# Designing a minibinder for a DUF2113 domain-containing protein

Target, a DUF2113 domain-containing protein from Candidatus Methanollivieraceae: MNIAIDSDDEEGKVITRETIIDIVQDLNLTNVIEDVNVFVRPKEPVFIVLLSSKMGAYEQKNVRKNITDCLLRVIPEGFRVRKRIVDNNTFAIIASEDPIKGGWVKKAVKMMRDIQN

Starting binder, 72 residues: SYKKELIEAIKNGDSKRTAEVAKEAALTMTEKEMEKLLYSVISYFMKNYPHPSWKFGIFKIAYTFDKYAKNQ

The predicted pose of the binder on its target:
Amino acid sequence: MNIAIDSDDEEGKVITRETIIDIVQDLNLTNVIEDVNVFVRPKEPVFIVLLSSKMGAYEQKNVRKNITDCLLRVIPEGFRVRKRIVDNNTFAIIASEDPIKGGWVKKAVKMMRDIQN
Amino acid sequence: SYKKELIEAIKNGDSKRTAEVAKEAALTMTEKEMEKLLYSVISYFMKNYPHPSWKFGIFKIAYTFDKYAKNQ
């Protein structure tokens, strides 16, 4: 499992490599999750994209829910969490203090769905 | 062009470079031009990469656009 943390500057991180490793291990997903990328910005959405070649459609739904539940425990109070689903192998969990508008994130997801279809 | 630079940066897994190019695009292009750019990059990867991590790069572009393209 590959984990990449992309952080703006040297600010304190809400989500670390250890956090991601702990969540994946606690959920017994070490052999299912291939890649995790996290964008860590203290006052902006945290972005997580998961890739798995072993996941079926039903398992992805449960994996998405369980990872989201774990992340809610470490995200600071006052952040709102939203999910953006791209396909069976990719989804994003987005956290922010403001209502999630994510105009370009929404556009990107829509474009990928439209081209795929 | 921004398209070529973004494609190359994403291919190389260069998240910093991806953000730098996306920021420059967001500061210099109209919203319509940015939509065309993003669509063309997505189209390129979907046609040429059946199951890649390039979607992380796409989300990097989108987050950068959200940060810098919301004017004013």

All structures here were computed, and every effect on binding is a call based on a modelled interface rather than a measurement.

## Contacts with the target's helix and strands

The first variant combined E31I, E35V and F56L. Binder E31 and E35 had formed salt bridges with target K107, and F56 lay against target D35, N37, V49 and L51. Binding was predicted to get neither stronger nor weaker, so the starting design remained the current lead. I31 and V35 still touched target W104, and L56 kept D35 and N37. The bridges to K107 appeared dispensable.

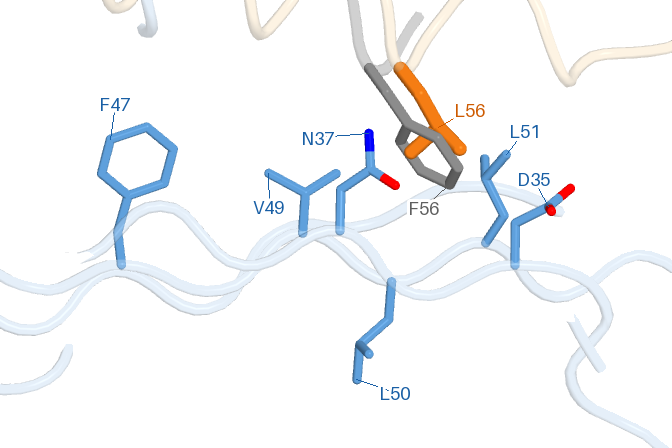
F56L near target D35, N37, V49 and L51, with the old side chain gray, the new one orange and target residues blue. Dashes in these pictures mark polar contacts in a single prediction; some don't hold up in repeat predictions, and the text doesn't count them.

Y39H and F59L changed a tyrosine resting on target M111 and I115 and a phenylalanine set among target V49, V86, A92, V109 and M112. Predicted association was on par with the current lead. H39 kept the tyrosine's partners, while L59 only grazed its surroundings. A smaller hydrophobic residue seemed tolerable there.

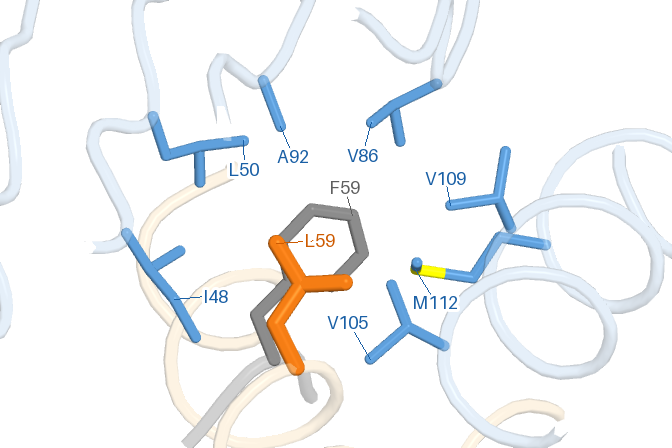
F59L among target I48, L50, V86, A92, V109 and M112.

H51I altered a binder loop residue with no consistent target contact, and Y63Q replaced a ring touching target F47. The pair was predicted to make the binder less potent. I51 found no partner, Q63 lay against target R41 and I48, and binder K67 lost its bridge to target D8. Losing the ring may have mattered, though neither swap was tried alone.

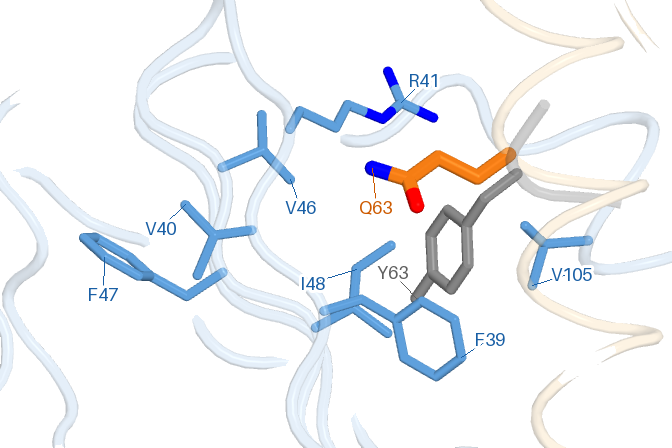
Y63Q near target R41, F47 and I48.

F56Y and F59E changed both binder phenylalanines facing the target's strands. Following these swaps, modelled binding was reduced. The binder shifted, neither new residue held a contact, and its bridges to target D87 and D6 disappeared. A carboxylate probably suited the hydrophobic surroundings of position 59 poorly.

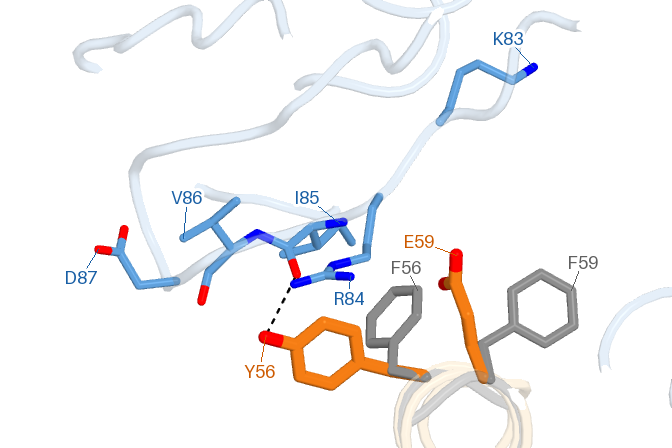
F59E and F56Y near target K83 to D87, with the old binder laid onto the new pose.

K60Q and A62K replaced a lysine bridged to target D6 and an alanine against target W104 and V105. Introducing them sharply decreased predicted affinity. The binder could not be placed reliably, so no contacts explained the drop. Either the missing bridge or a charge forced against nonpolar surface could have contributed.

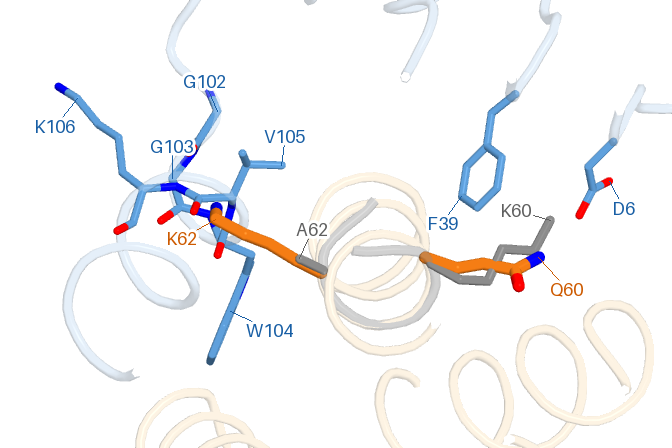
K60Q and A62K near target D6, F39, W104 and V105, with the variant laid onto the earlier design's pose.

## Around target D87 and M112

M46Q and P52R changed a methionine touching target M112, I115 and Q116 and a proline that just brushed target L51. Binding was expected to stay level with the current lead. Q46 kept I115 and Q116, and R52 hydrogen-bonded to target N89. Both positions seemed to accept polar side chains.

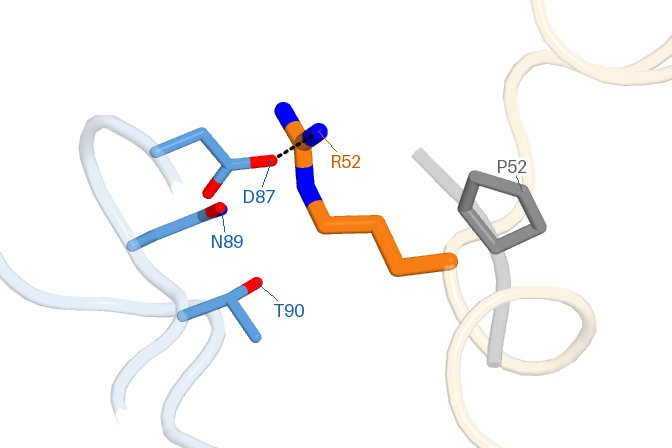
P52R beside target D87, N89 and T90.

I42M and K55L came next. Binder I42 had sat against target M111, M112 and I115, while K55 bridged to target D87 and touched V86, T90 and M112. The predicted effect was weaker binding. M42 added target A108, but L55 kept only M112, and binder W54 and I58 lost touch with that residue. The missing bridge and looser packing were both plausible causes.

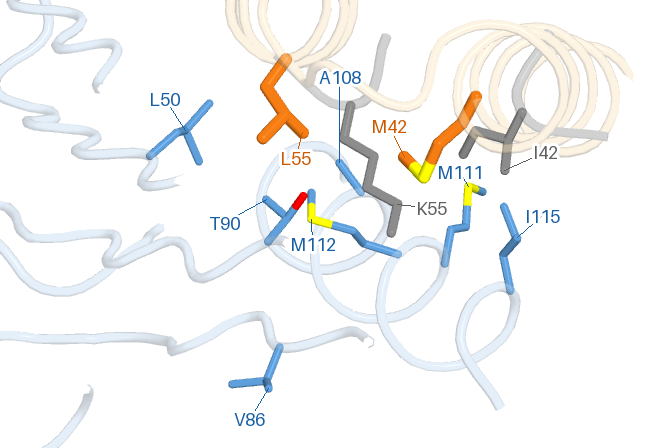
I42M and K55L near target V86, T90, A108, M111, M112 and I115.

Y39W and K55R changed the ring on target M111 and I115 and the lysine paired with target D87. Predicted association matched the current lead. W39 additionally reached target D114, and R55 preserved the bridge. Set beside the leucine variant, this suggested that position 55 benefited from a positive charge.

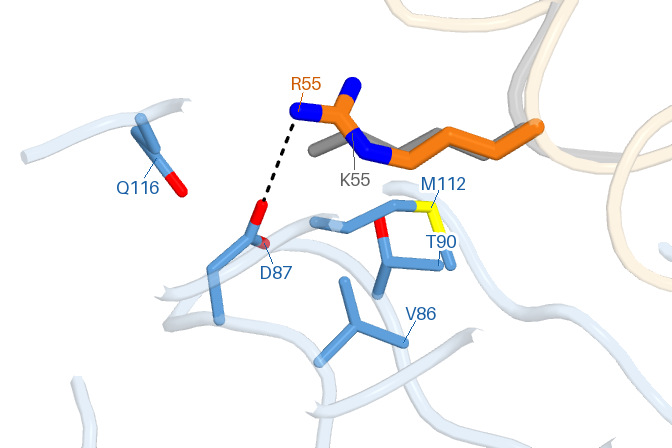
K55R near target D87, T90 and M112.

## Target W104 and the neighboring strands

Y39K was paired with D66A, which removed an aspartate hydrogen-bonded to the backbone of target G103, W104 and V105. The binder was predicted to be about equally potent. K39 touched only target M111, and A66 still met W104. The backbone hydrogen bonds apparently were not essential.

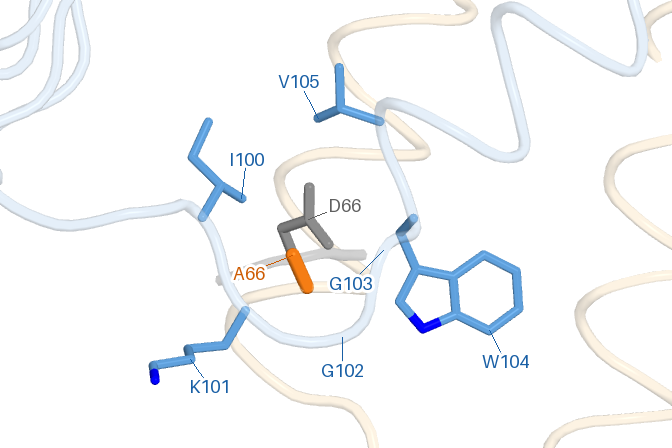
D66A beside target G103, W104 and V105.

F56A and Y63F trimmed the binder rings touching target N37 and F47, respectively. Modelled binding was essentially unaltered. A56 scarcely reached N37, while F63 lay against target D6, F39, V40 and R41. Neither the ring at 56 nor the hydroxyl at 63 seemed necessary.

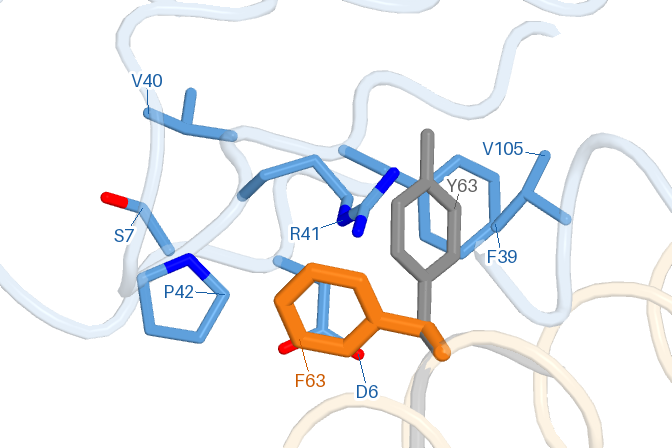
Y63F near target D6, F39, V40 and R41, with the old binder laid onto the new pose.

S15D, L38K and D66F replaced a serine hydrogen-bonded to target D6, a leucine against target W104, A108 and M111, and the backbone-binding aspartate. Predicted affinity fell steeply, and no dependable pose emerged. Possible causes included repulsion between binder D15 and target D6, a charge buried at 38, and crowding at 66.

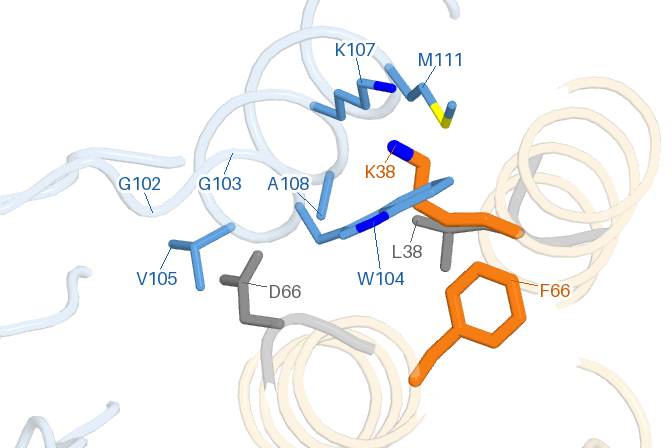
D66F and L38K near target G103, W104, A108 and M111, with the variant laid onto the earlier design's pose.

E35K and A62L changed a glutamate bridged to target K107 and the alanine beside target W104. Binding was expected to decrease relative to the current lead. L62 added target A108, but K35 now faced K107, binder E31 lost its bridge to that lysine, and binder F59 lost target V109 and M112. Like charges or disturbed packing could have been responsible.

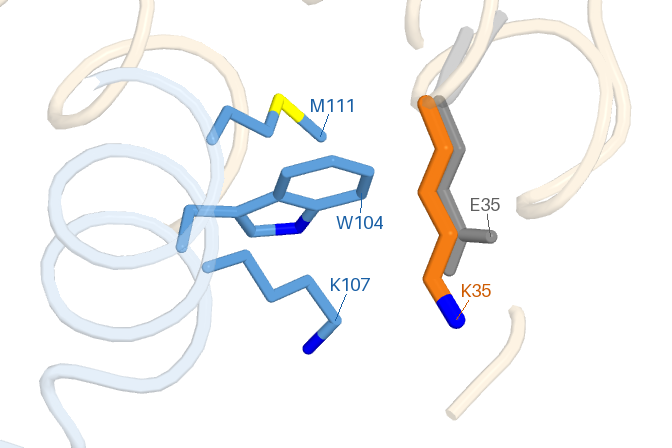
E35K near target W104, K107 and M111.

## The hydrophobic face of the target's helix

M46A, I58V and F59P shrank binder residues that all touched target M112. Binding was predicted to get weaker. The modelled placement was uncertain, but the swaps removed nonpolar surface, and proline probably disrupted the binder's fourth helix.

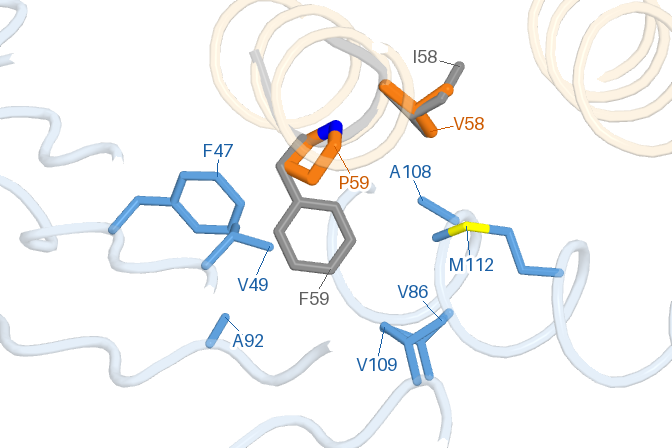
F59P and I58V near target V49, V86, V109 and M112, with the variant laid onto the earlier design's pose.

Y39W, F59W and D66N changed the binder's contacts with target I115, the hydrophobic patch around V86, and the backbone near W104. Association was predicted to be disfavored relative to the current lead. The pose moved: W59 touched target V105, V109 and M112 but left the strands, and binder K55 lost its bridge. Since Y39W and the loss of D66 had been tolerated earlier, an oversized ring at 59 was the main suspect.

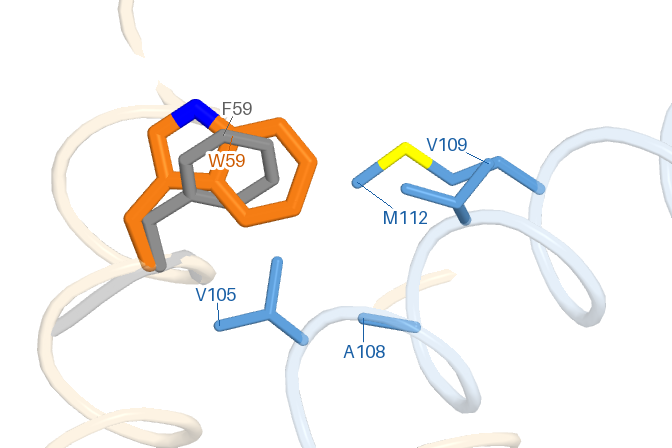
F59W near target V105, A108, V109 and M112, with the old binder laid onto the new pose.

L38R and A62G replaced binder residues that both touched target W104. They were predicted to leave the binder far less potent, and no convincing complex formed in the model. As with L38K, a charge had entered a nonpolar site, though glycine could also have loosened the binder's helix.

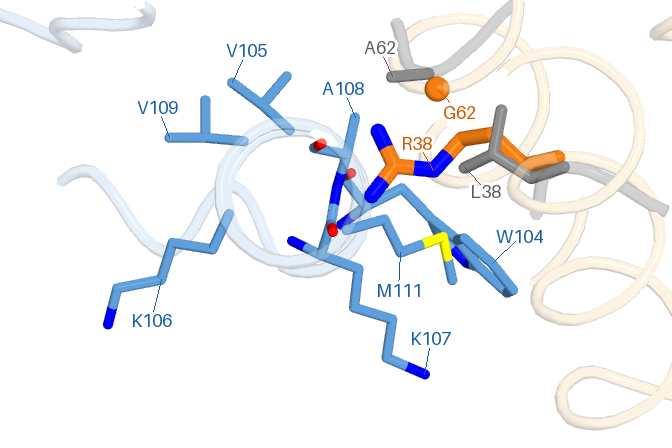
L38R and A62G near target W104, V105, A108 and M111, with the variant laid onto the earlier design's pose.

L38V, F59L and D66S shortened the leucine on target W104, A108 and M111, the phenylalanine near V86, and the backbone-binding aspartate. Modelled binding stayed about the same. V38 kept only M111, L59 again made glancing contacts, and S66 hydrogen-bonded to the backbone of target K101. Nonpolar character seemed more important than exact size at 38.

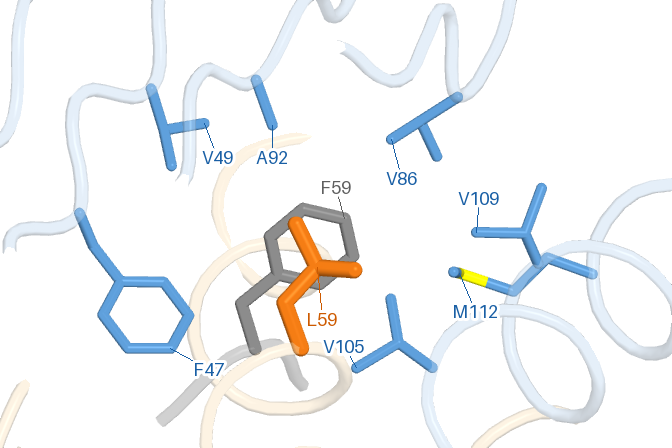
F59L among target F47, V49, V86, A92, V109 and M112.

## Across the helix and the sheet

M46I and F56I replaced the methionine on target M112, I115 and Q116 and the ring on target D35, N37, V49 and L51. Introducing them increased predicted affinity, and this variant became the current lead. I46 kept I115 and Q116, and I56 lay against N37 and L50. Compact, branched side chains may have fitted better, but the contacts did not clearly explain the gain.

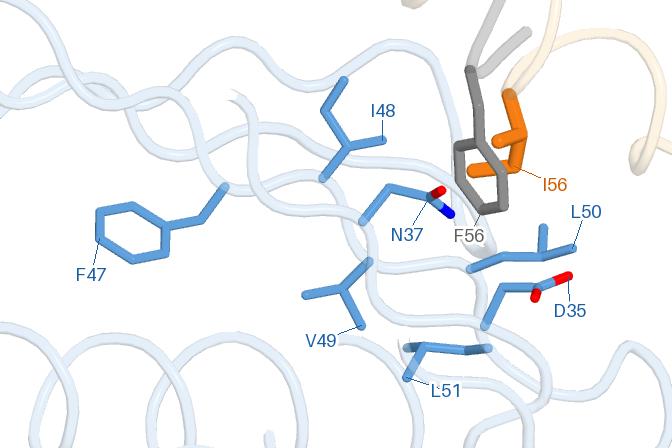
F56I near target D35, N37, L50 and L51.

Y39R, A62F and K67R were added to that design, where binder Y39 touched target M111 and I115, A62 touched W104 and V105, and K67 bridged to D8. Binding was expected to increase greatly, and all three swaps were carried into the new lead. R39 kept the tyrosine's partners, F62 spread across target W104, K107, A108 and M111, and R67 bridged to both D8 and D9. Binder E31 and M34 left W104. The flat ring may have covered the helix in a way leucine could not, and arginine suited the acidic loop, but no swap was isolated.

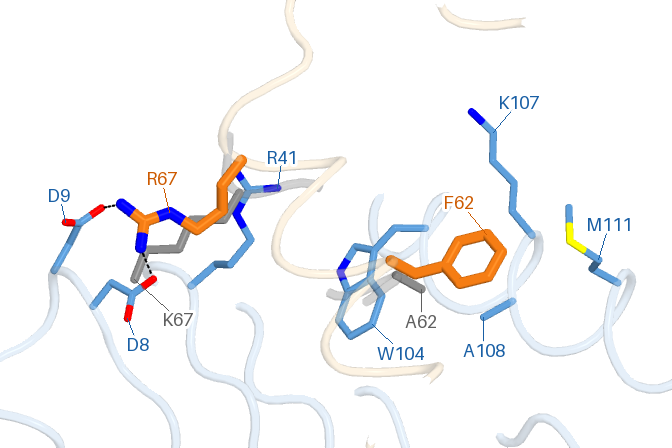
A62F and K67R near target D8, D9, W104, K107, A108 and M111.

I42M and I56F changed the current lead's isoleucines against target M111, M112 and I115 and against target D35, N37 and I48. The computed effect was weaker binding, so neither was kept. M42 held the same partners and F56 added target L50, while binder R39 lost I115. The contacts said little about why, although both variants carrying I42M had fared worse.

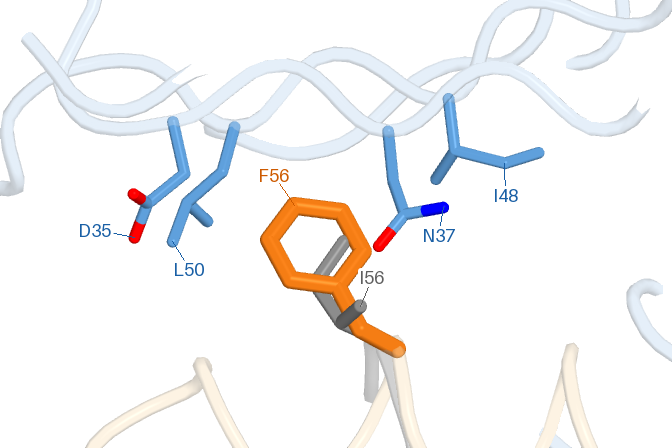
I56F near target D35, N37, I48 and L50.

## What the target favors

The best design carried M46I, F56I, Y39R, A62F and K67R. It had a confidently modelled interface and was predicted to bind far better than the starting binder.

Final binder: SYKKELIEAIKNGDSKRTAEVAKEAALTMTEKEMEKLLRSVISYFIKNYPHPSWKIGIFKIFYTFDRYAKNQ

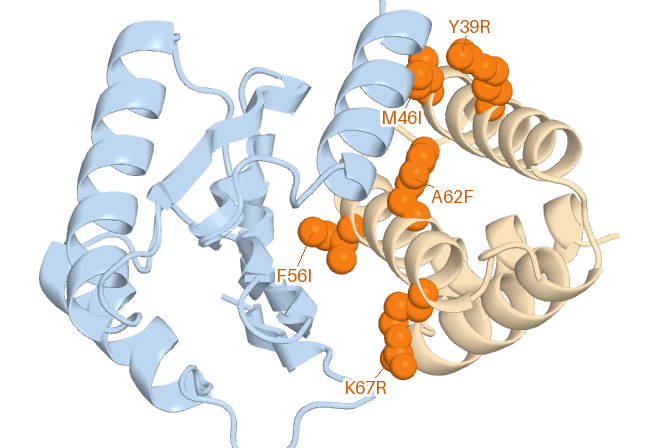
The whole final complex, with the target pale blue, the binder pale orange and side chains that differ from the start as orange spheres.

The predictions favored a hydrophobic center, with binder L38, I42, W54, I58, F59 and F62 covering the target helix around W104, A108, M111, M112 and I115. Position 59 also reached the strands and accepted phenylalanine or leucine. Position 38 accepted leucine or valine, and 63 either tyrosine or phenylalanine. The best design had phenylalanine at 62 and isoleucines at 42, 46 and 56.

Around that center, the predictions favored positive binder residues facing target aspartates: lysine or arginine at 55 for D87, arginine at 67 for D8 and D9, and, less certainly, lysine at 60 for D6. Position 39 was permissive, and 66 tolerated small residues.

Disfavored variants included those with a positive charge at 38, lysine or glycine at 62, glutamate, proline or tryptophan at 59, methionine at 42, leucine at 55, or glutamine at 63. Every swap came with others, so these preferences remained inferences from combinations.